Client: The target is the mitotic spindle assembly checkpoint protein MAD2A: MAKQAVRDQQGITLRGSAEIVAEFFSYGINSILYQRGIYPPETFTRVQKYGLTLLVTTDSELKNYLNNVVEQMKEWLCKCLVQRLVVVISSIESNEVLERWQFDIECDKTAKDESVPREKSQKAIQDEIRSVIRQITATVTFLPLLETACAFDLLIYTDKDLAVPEKWEESGPQFIANSEEVRLRSFTTTIHKVNSMVAYKIPFP

The starting nanobody is: QLQLVESGGGLVQAGGSMRLSCAASRNIFNPQIGWHRQAPGKQRELVAKIANLNTVYADSVKGRFTISRDNTKNTVYLQMNSLKVEDTAVYYCAAYIRRTRETYWGQGTQVTVSS

Co-folded model of the target and the binder:
Amino acid sequence: MAKQAVRDQQGITLRGSAEIVAEFFSYGINSILYQRGIYPPETFTRVQKYGLTLLVTTDSELKNYLNNVVEQMKEWLCKCLVQRLVVVISSIESNEVLERWQFDIECDKTAKDESVPREKSQKAIQDEIRSVIRQITATVTFLPLLETACAFDLLIYTDKDLAVPEKWEESGPQFIANSEEVRLRSFTTTIHKVNSMVAYKIPFP
Amino acid sequence: QLQLVESGGGLVQAGGSMRLSCAASRNIFNPQIGWHRQAPGKQRELVAKIANLNTVYADSVKGRFTISRDNTKNTVYLQMNSLKVEDTAVYYCAAYIRRTRETYWGQGTQVTVSS
Repeated sequence: MAKQAVRDQQGITLRGSAEIVAEFFSYGINSILYQRGIYPPETFTRVQKYGLTLLVTTDSELKNYLNNVVEQMKEWLCKCLVQRLVVVISSIESNEVLERWQFDIECDKTAKDESVPREKSQKAIQDEIRSVIRQITATVTFLPLLETACAFDLLIYTDKDLAVPEKWEESGPQFIANSEEVRLRSFTTTIHKVNSMVAYKIPFP
Repeated sequence: QLQLVESGGGLVQAGGSMRLSCAASRNIFNPQIGWHRQAPGKQRELVAKIANLNTVYADSVKGRFTISRDNTKNTVYLQMNSLKVEDTAVYYCAAYIRRTRETYWGQGTQVTVSS
């Protein structure tokens, strides 16, 4: 695990910020998959992170997949190439998209010059991330019940000129008809800002 | 691009068992893979699907059929027990890619249940 700006009491670097954001996505995606029942609850284990007890997958295939996503995200975040990550939840039976968790990513491209580091304490960043994760849990309590077994996809939106890696596929947008949106809290490392929201299909009487 | 190859079909007596296999040509994370069937003169219908360790079954096969996946072999299985004459059909393996909304089909394998 790489140390970030601790030795010199310097602020956050672009690489340090990318690692923080990618780590957030790892735990955030796990939390969504657990809270929404996308994977069986017995396949998760408890860990301590951000001052919270969080659930992370023990399924080796999912773990490997998420690790690969996180590694690719780090590379793109270090280059300010990532615009958005989306967790799409669909019914297995009908293939209908029921829910989207969207994370928009803003990057301060002036931070590519590592001679001008940004300063924000690790604790302040961790507190903001904790707030976002707690809000994910709270938001789940008023989302419509997912009454059928569901599957998920991860969509990552990058700059238009970026070549798609061999293991990745291009995808069109996956939107929900007749949806409602809930904006969540944001966090920022000063270099990256992550704005979160969830959209879900409105149950129609 | 993605190719699915079914195997294991054939003739079986009512009350018997049979296992179908579907091998995928490449490893795809979290595909919706499943089995459909088409009896003569009928529309193709869903039999079973698996994704995210979760399974879905048609009502007509619940309790008799079990779908499972071997991630190390990129293979999905359909164990069919207590077979009935009405289970006679061509069984197709299908994989649905949610991002592109594309469905890939295998060639099909005939299952015939004799009385």

Consultant: Every structure and binding outcome here is predicted, and none is measured.

Client: Numbering each chain sequentially, what about valine in place of Leu53 and serine in place of Thr55, in the binder's CDR2?

Consultant: Leu53 rests against target Tyr39, Pro40 and Asp59; Thr55 has no steady contact. The mutant is predicted to boost binding and becomes the parent. Val53 keeps only Tyr39, while binder Asn52 gains a hydrogen bond to the target's Phe152 backbone. Smaller side chains may let the loop settle differently.

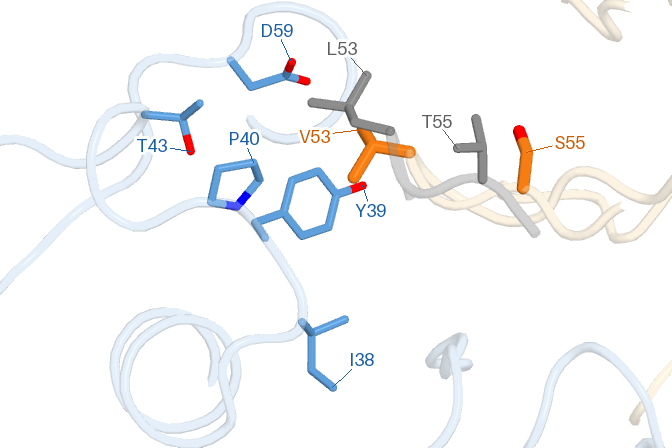
Valine and serine at binder positions 53 and 55 near target Tyr39, Pro40 and Asp59, with old side chains gray, new ones orange and target residues blue. Dashes in these pictures mark polar contacts in a single prediction; a bond that most other predictions lack is treated as absent in the text.

Client: And glutamine in place of Asn52, with proline in place of Val53?

Consultant: Both touch target Tyr39, and Asn52 also meets Ala151 and Phe152. This is predicted to be damaging. Pro53 retains Tyr39, but Gln52 only grazes the target, perhaps being too long for the backbone bond.

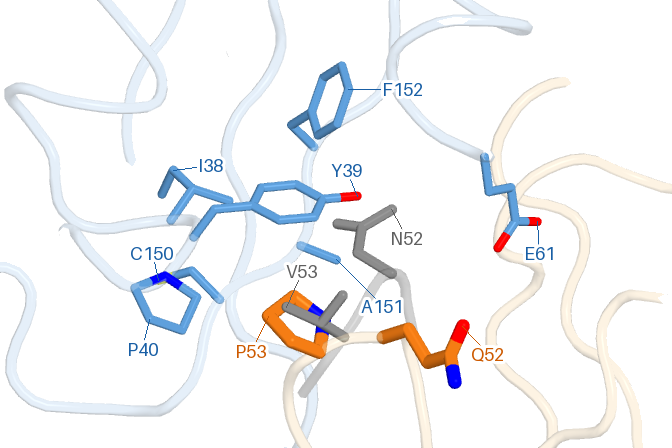
Binder Gln52 and Pro53 with target Tyr39, Ala151 and Phe152.

Client: In CDR1, threonine in place of Asn30 and tyrosine in place of Pro31?

Consultant: Asn30 hydrogen-bonds to the target's Phe152 backbone; Pro31 has no lasting partner. Predicted to be advantageous, both replacements carry forward. Thr30 meets target Tyr65, and binder Phe29 regains target Leu62, suggesting better nonpolar packing. Tyr31 makes no steady contact, though removing proline could relax the loop.

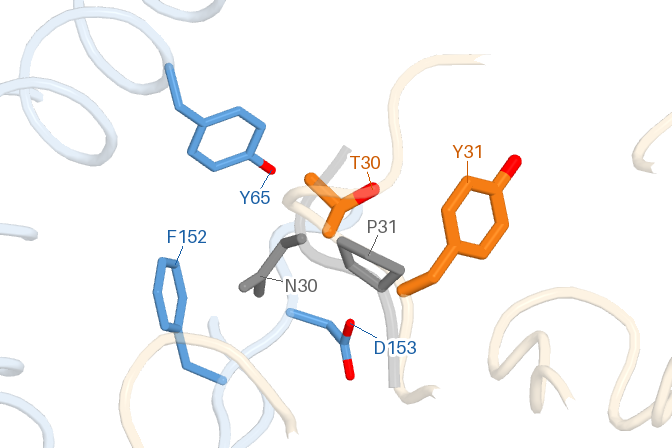
Binder Thr30 and Tyr31 with target Tyr65 and Phe152.

Client: Tyrosine in place of Gln32, with threonine in place of CDR3's Arg98?

Consultant: Gln32 skims the target around Ile92. Arg98 forms a salt bridge with target Asp153, lies against Val88 and Val97, and hydrogen-bonds to Ser90, Asn95 and Gln174. The pair is predicted to diminish binding sharply. No reliable pose emerges; tyrosine may be too bulky here.

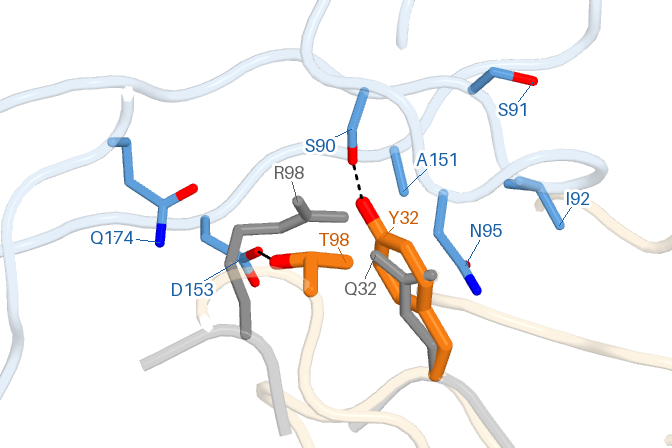
Binder Tyr32 and Thr98 with target Ser90, Ile92 and Asp153.

Client: What of isoleucine in place of Gln32 and phenylalanine in place of Asn52?

Consultant: Gln32 makes glancing contacts, while Asn52 bonds to the target's Phe152 backbone. This mutant is predicted to be very damaging. Both new side chains touch target Ala151, but that bond and binder Arg98's salt bridge disappear. Nonpolar contact apparently cannot substitute for them.

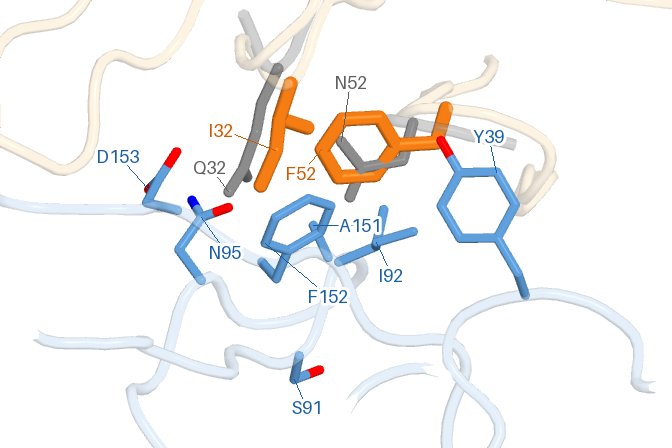
Binder Ile32 and Phe52 with target Tyr39, Ile92 and Ala151.

Client: Methionine in place of Ile33?

Consultant: This CDR1 residue has no steady target contact, yet the replacement is predicted to diminish binding. Met33 has none either, but binder Tyr96 and Arg98 lose their hold on target Asn95, possibly through a shift in the nanobody's own packing.

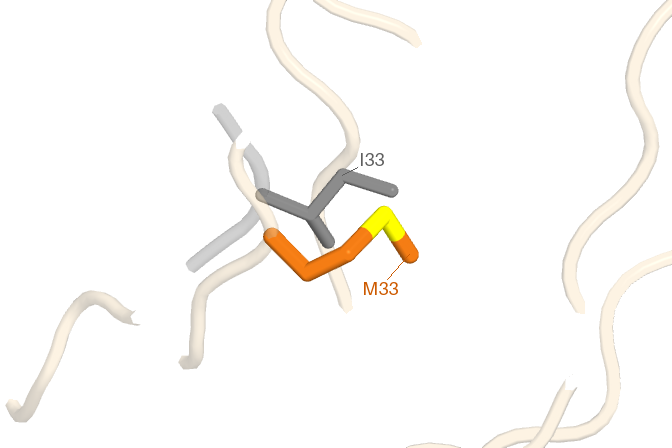
Methionine in place of binder Ile33.

Client: Aspartate in place of Phe29, plus valine in place of Asn52?

Consultant: Phe29 lies on the target helix at Glu61, Leu62 and Tyr65; Asn52 holds target Phe152. The combination is predicted to be severely damaging and yields no dependable pose. Aspartate probably sacrifices ring packing and repels Glu61, while valine's side chain cannot hydrogen-bond. Either could be responsible.

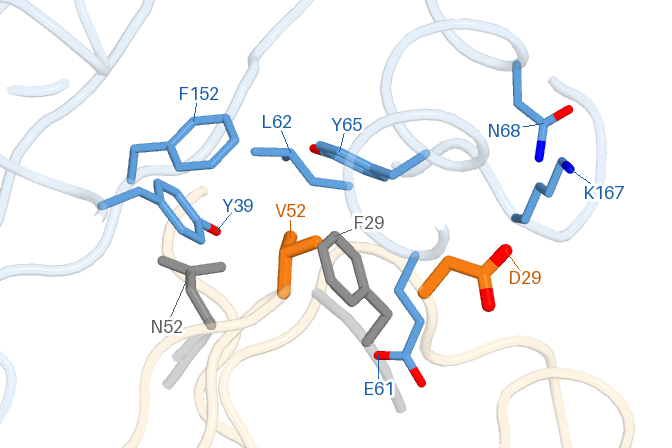
Binder Asp29 and Val52 with target Glu61, Tyr65 and Phe152.

Client: How about tyrosine in place of Ala51 and asparagine in place of Arg98?

Consultant: Ala51, in CDR2, touches target Ile92, and Arg98 pairs with target Asp153. Together the replacements are predicted to diminish binding greatly. The binder cannot be placed with confidence, so crowding combined with a lost charge pair is only a guess.

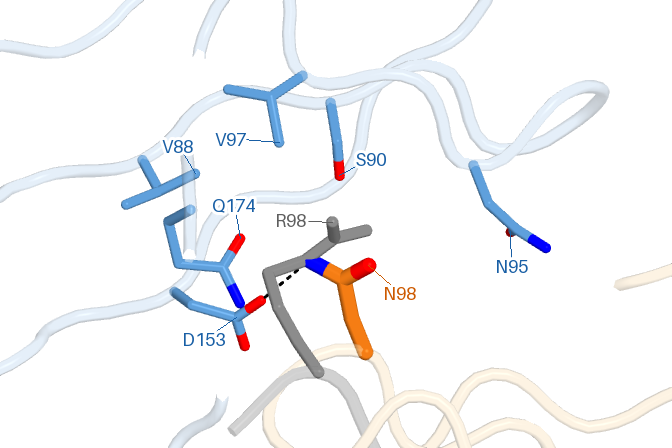
Asparagine in place of binder Arg98, with target Val88, Ser90 and Asp153.

Client: Tyrosine in place of Ala51 again, now with glutamine in place of Tyr96?

Consultant: Ala51 sits against target Ile92, and CDR3's Tyr96 against target Asn95. This is predicted to be damaging. Tyr51 hydrogen-bonds to target Asp153 and the Phe152 backbone, but binder Asn52 loses its own bond there, and Gln96 scarcely reaches Asn95. The large ring may gain its contacts by displacing a neighbor.

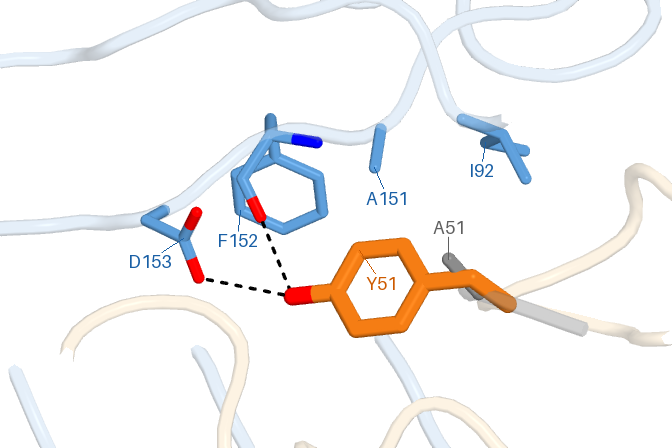
Tyrosine in place of binder Ala51, with target Ile92, Phe152 and Asp153.

Client: And threonine in place of Arg98 alone?

Consultant: Arg98 has that broad network around target Asp153, yet the replacement is predicted to be tolerated, with no gain to carry forward. Thr98 keeps only a backbone bond to target Gln174, while binder Gln32 picks up target Ser90, perhaps compensating. This implicates Tyr32, alone or in combination, in the earlier pairing.

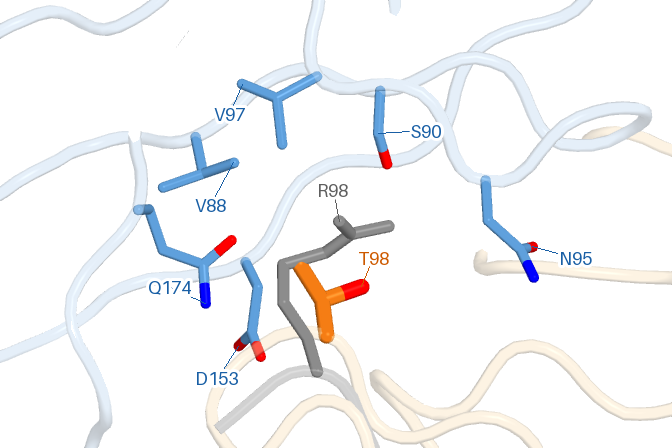
Threonine in place of binder Arg98, with target Ser90, Asp153 and Gln174.

Client: Valine in place of Ala51, with tyrosine in place of Arg99?

Consultant: Ala51 contacts target Ile92, and Arg99, in CDR3, contacts target Leu155. The mutant is predicted to be highly damaging. With no trustworthy pose, contacts cannot explain why, although either a branched or an aromatic side chain might fit poorly.

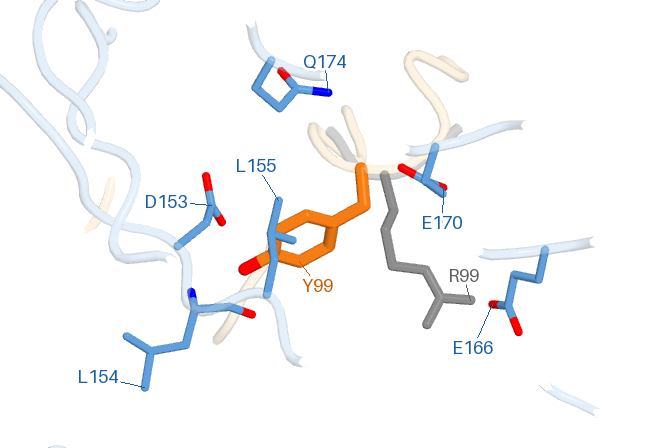
Tyrosine in place of binder Arg99, overlaid on the parent's pose near target Leu155 and Glu170.

Client: Tyrosine in place of Thr30 and methionine in place of Arg98?

Consultant: Thr30 touches target Tyr65, while Arg98 bridges to target Asp153. These are predicted to diminish binding. Tyr30 keeps Tyr65, and Met98 retains much of the packing without the polar bonds. Since threonine is tolerated at 98, lost charge alone is an unlikely explanation; bulk at 30 may contribute.

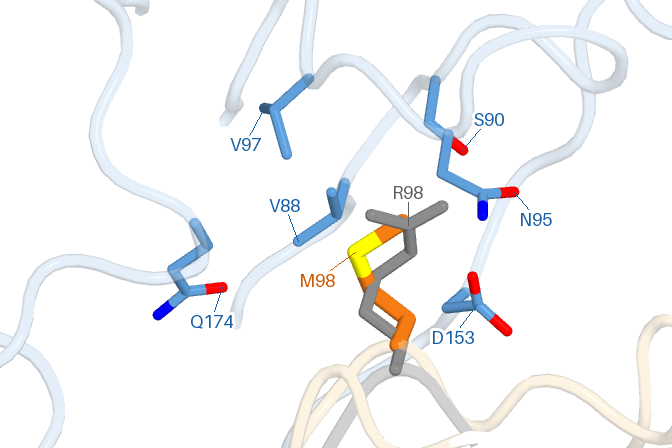
Methionine in place of binder Arg98, with target Val88, Val97 and Asp153.

Client: What does phenylalanine in place of Lys49 do?

Consultant: From CDR2, Lys49 lies along target Ile92, hydrogen-bonding to its backbone and to Asn95. This single replacement is predicted to diminish binding drastically, leaving no convincing pose. A rigid ring without a hydrogen-bond donor presumably cannot stand in for lysine's flexible chain and amine.

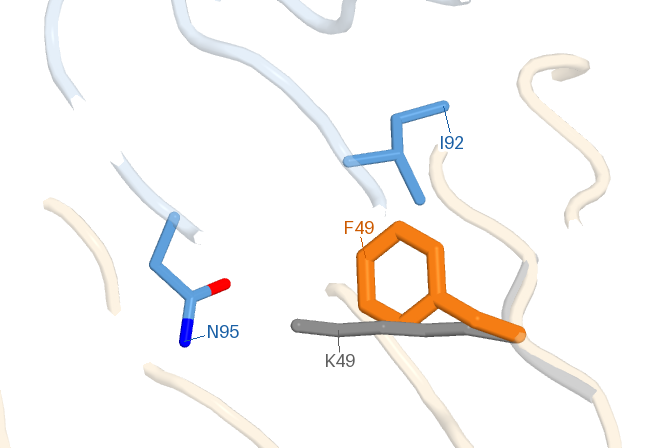
Phenylalanine in place of binder Lys49, overlaid on the parent's pose near target Ile92 and Asn95.

Client: Tyrosine in place of Phe29, and aspartate in place of Asn54?

Consultant: Phe29 covers the target helix, and CDR2's Asn54 bonds to the backbones of target Ile38 and Cys150. The pair is predicted to be damaging. Tyr29 keeps only target Tyr65, and Asp54 loses both bonds. The added hydroxyl may suit the helix poorly, and aspartate lacks the amide's hydrogen-bond donor.

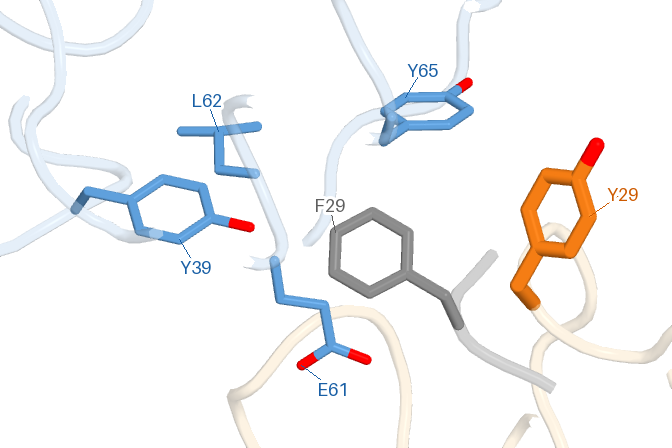
Tyrosine in place of binder Phe29, with target Glu61, Leu62 and Tyr65.

Client: Methionine in place of Ile33, combined with phenylalanine in place of Tyr96?

Consultant: Only Tyr96 steadily touches the target, at Asn95. The mutant is predicted to be tolerated, and the parent stays. Phe96 preserves that contact, suggesting the ring suffices. Why Met33 costs nothing evident here is unclear.

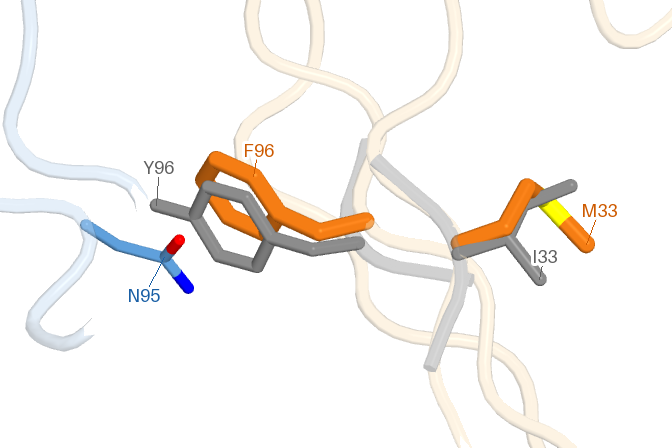
Binder Met33 and Phe96 with target Asn95.

Client: Leucine in place of Ile97?

Consultant: Ile97, in CDR3, has no stable target contact. The replacement is predicted to boost binding greatly, and this mutant becomes the parent. Leu97 has no steady partner either, but binder Arg98 gains hydrogen bonds to target Asn95 and the Pro173 backbone, and binder Arg101 settles against Pro173. Binder Lys49 gives up its Asn95 bond. Moving the side chain's branch outward may let the loop position its neighbors better.

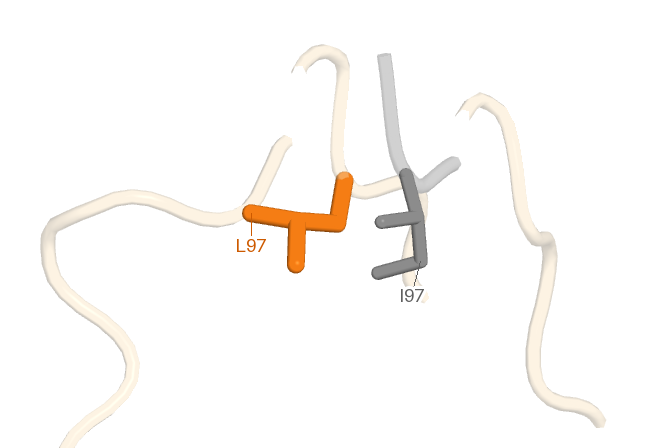
Leucine in place of binder Ile97.

Client: On that parent, phenylalanine in place of Tyr96?

Consultant: Tyr96 still leans on target Asn95. The change is predicted to be neutral and is not kept. Phe96 only brushes Asn95, and binder Arg98 loses a bond to it, so these contacts seem to have some slack.

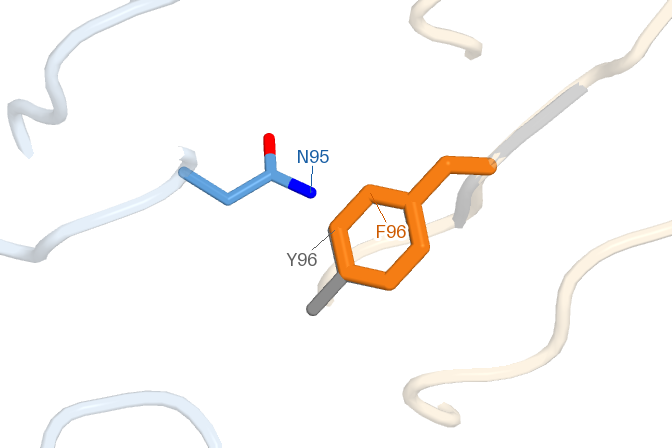
Phenylalanine in place of binder Tyr96, with target Asn95.

Client: Which design is best overall?

Consultant: The one combining Thr30, Tyr31, Val53, Ser55 and Leu97, predicted to bind far better than the start: QLQLVESGGGLVQAGGSMRLSCAASRNIFTYQIGWHRQAPGKQRELVAKIANVNSVYADSVKGRFTISRDNTKNTVYLQMNSLKVEDTAVYYCAAYLRRTRETYWGQGTQVTVSS

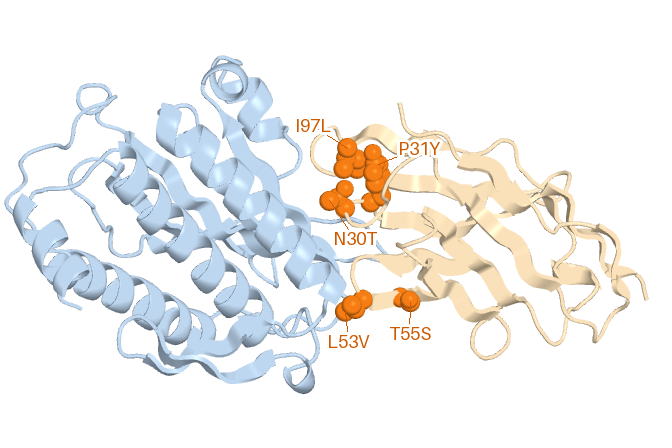
The whole complex, with the target pale blue, the binder pale orange and side chains differing from the start as orange spheres.

Client: So what does MAD2A want from a binder?

Consultant: The predictions favor Phe29 and Thr30 against the target helix around Tyr65, and compact Ala51 and Val53 against target Ile92 and Tyr39. They also favor side chains that hydrogen-bond to the target's backbone: binder Lys49 to Ile92, Asn52 to Phe152, and Asn54 to Ile38 and Cys150. In CDR3 they prefer leucine at 97, apparently to bring neighboring arginines toward target Pro173. Position 96 accepts tyrosine or phenylalanine, and 98, despite arginine's many contacts, tolerates threonine in an earlier parent.

They argue against phenylalanine at 49. They also disfavor bulk at 32 or 51, acidic residues at 29 or 54, and replacing Asn52, though those cautions are less certain because they come from paired replacements.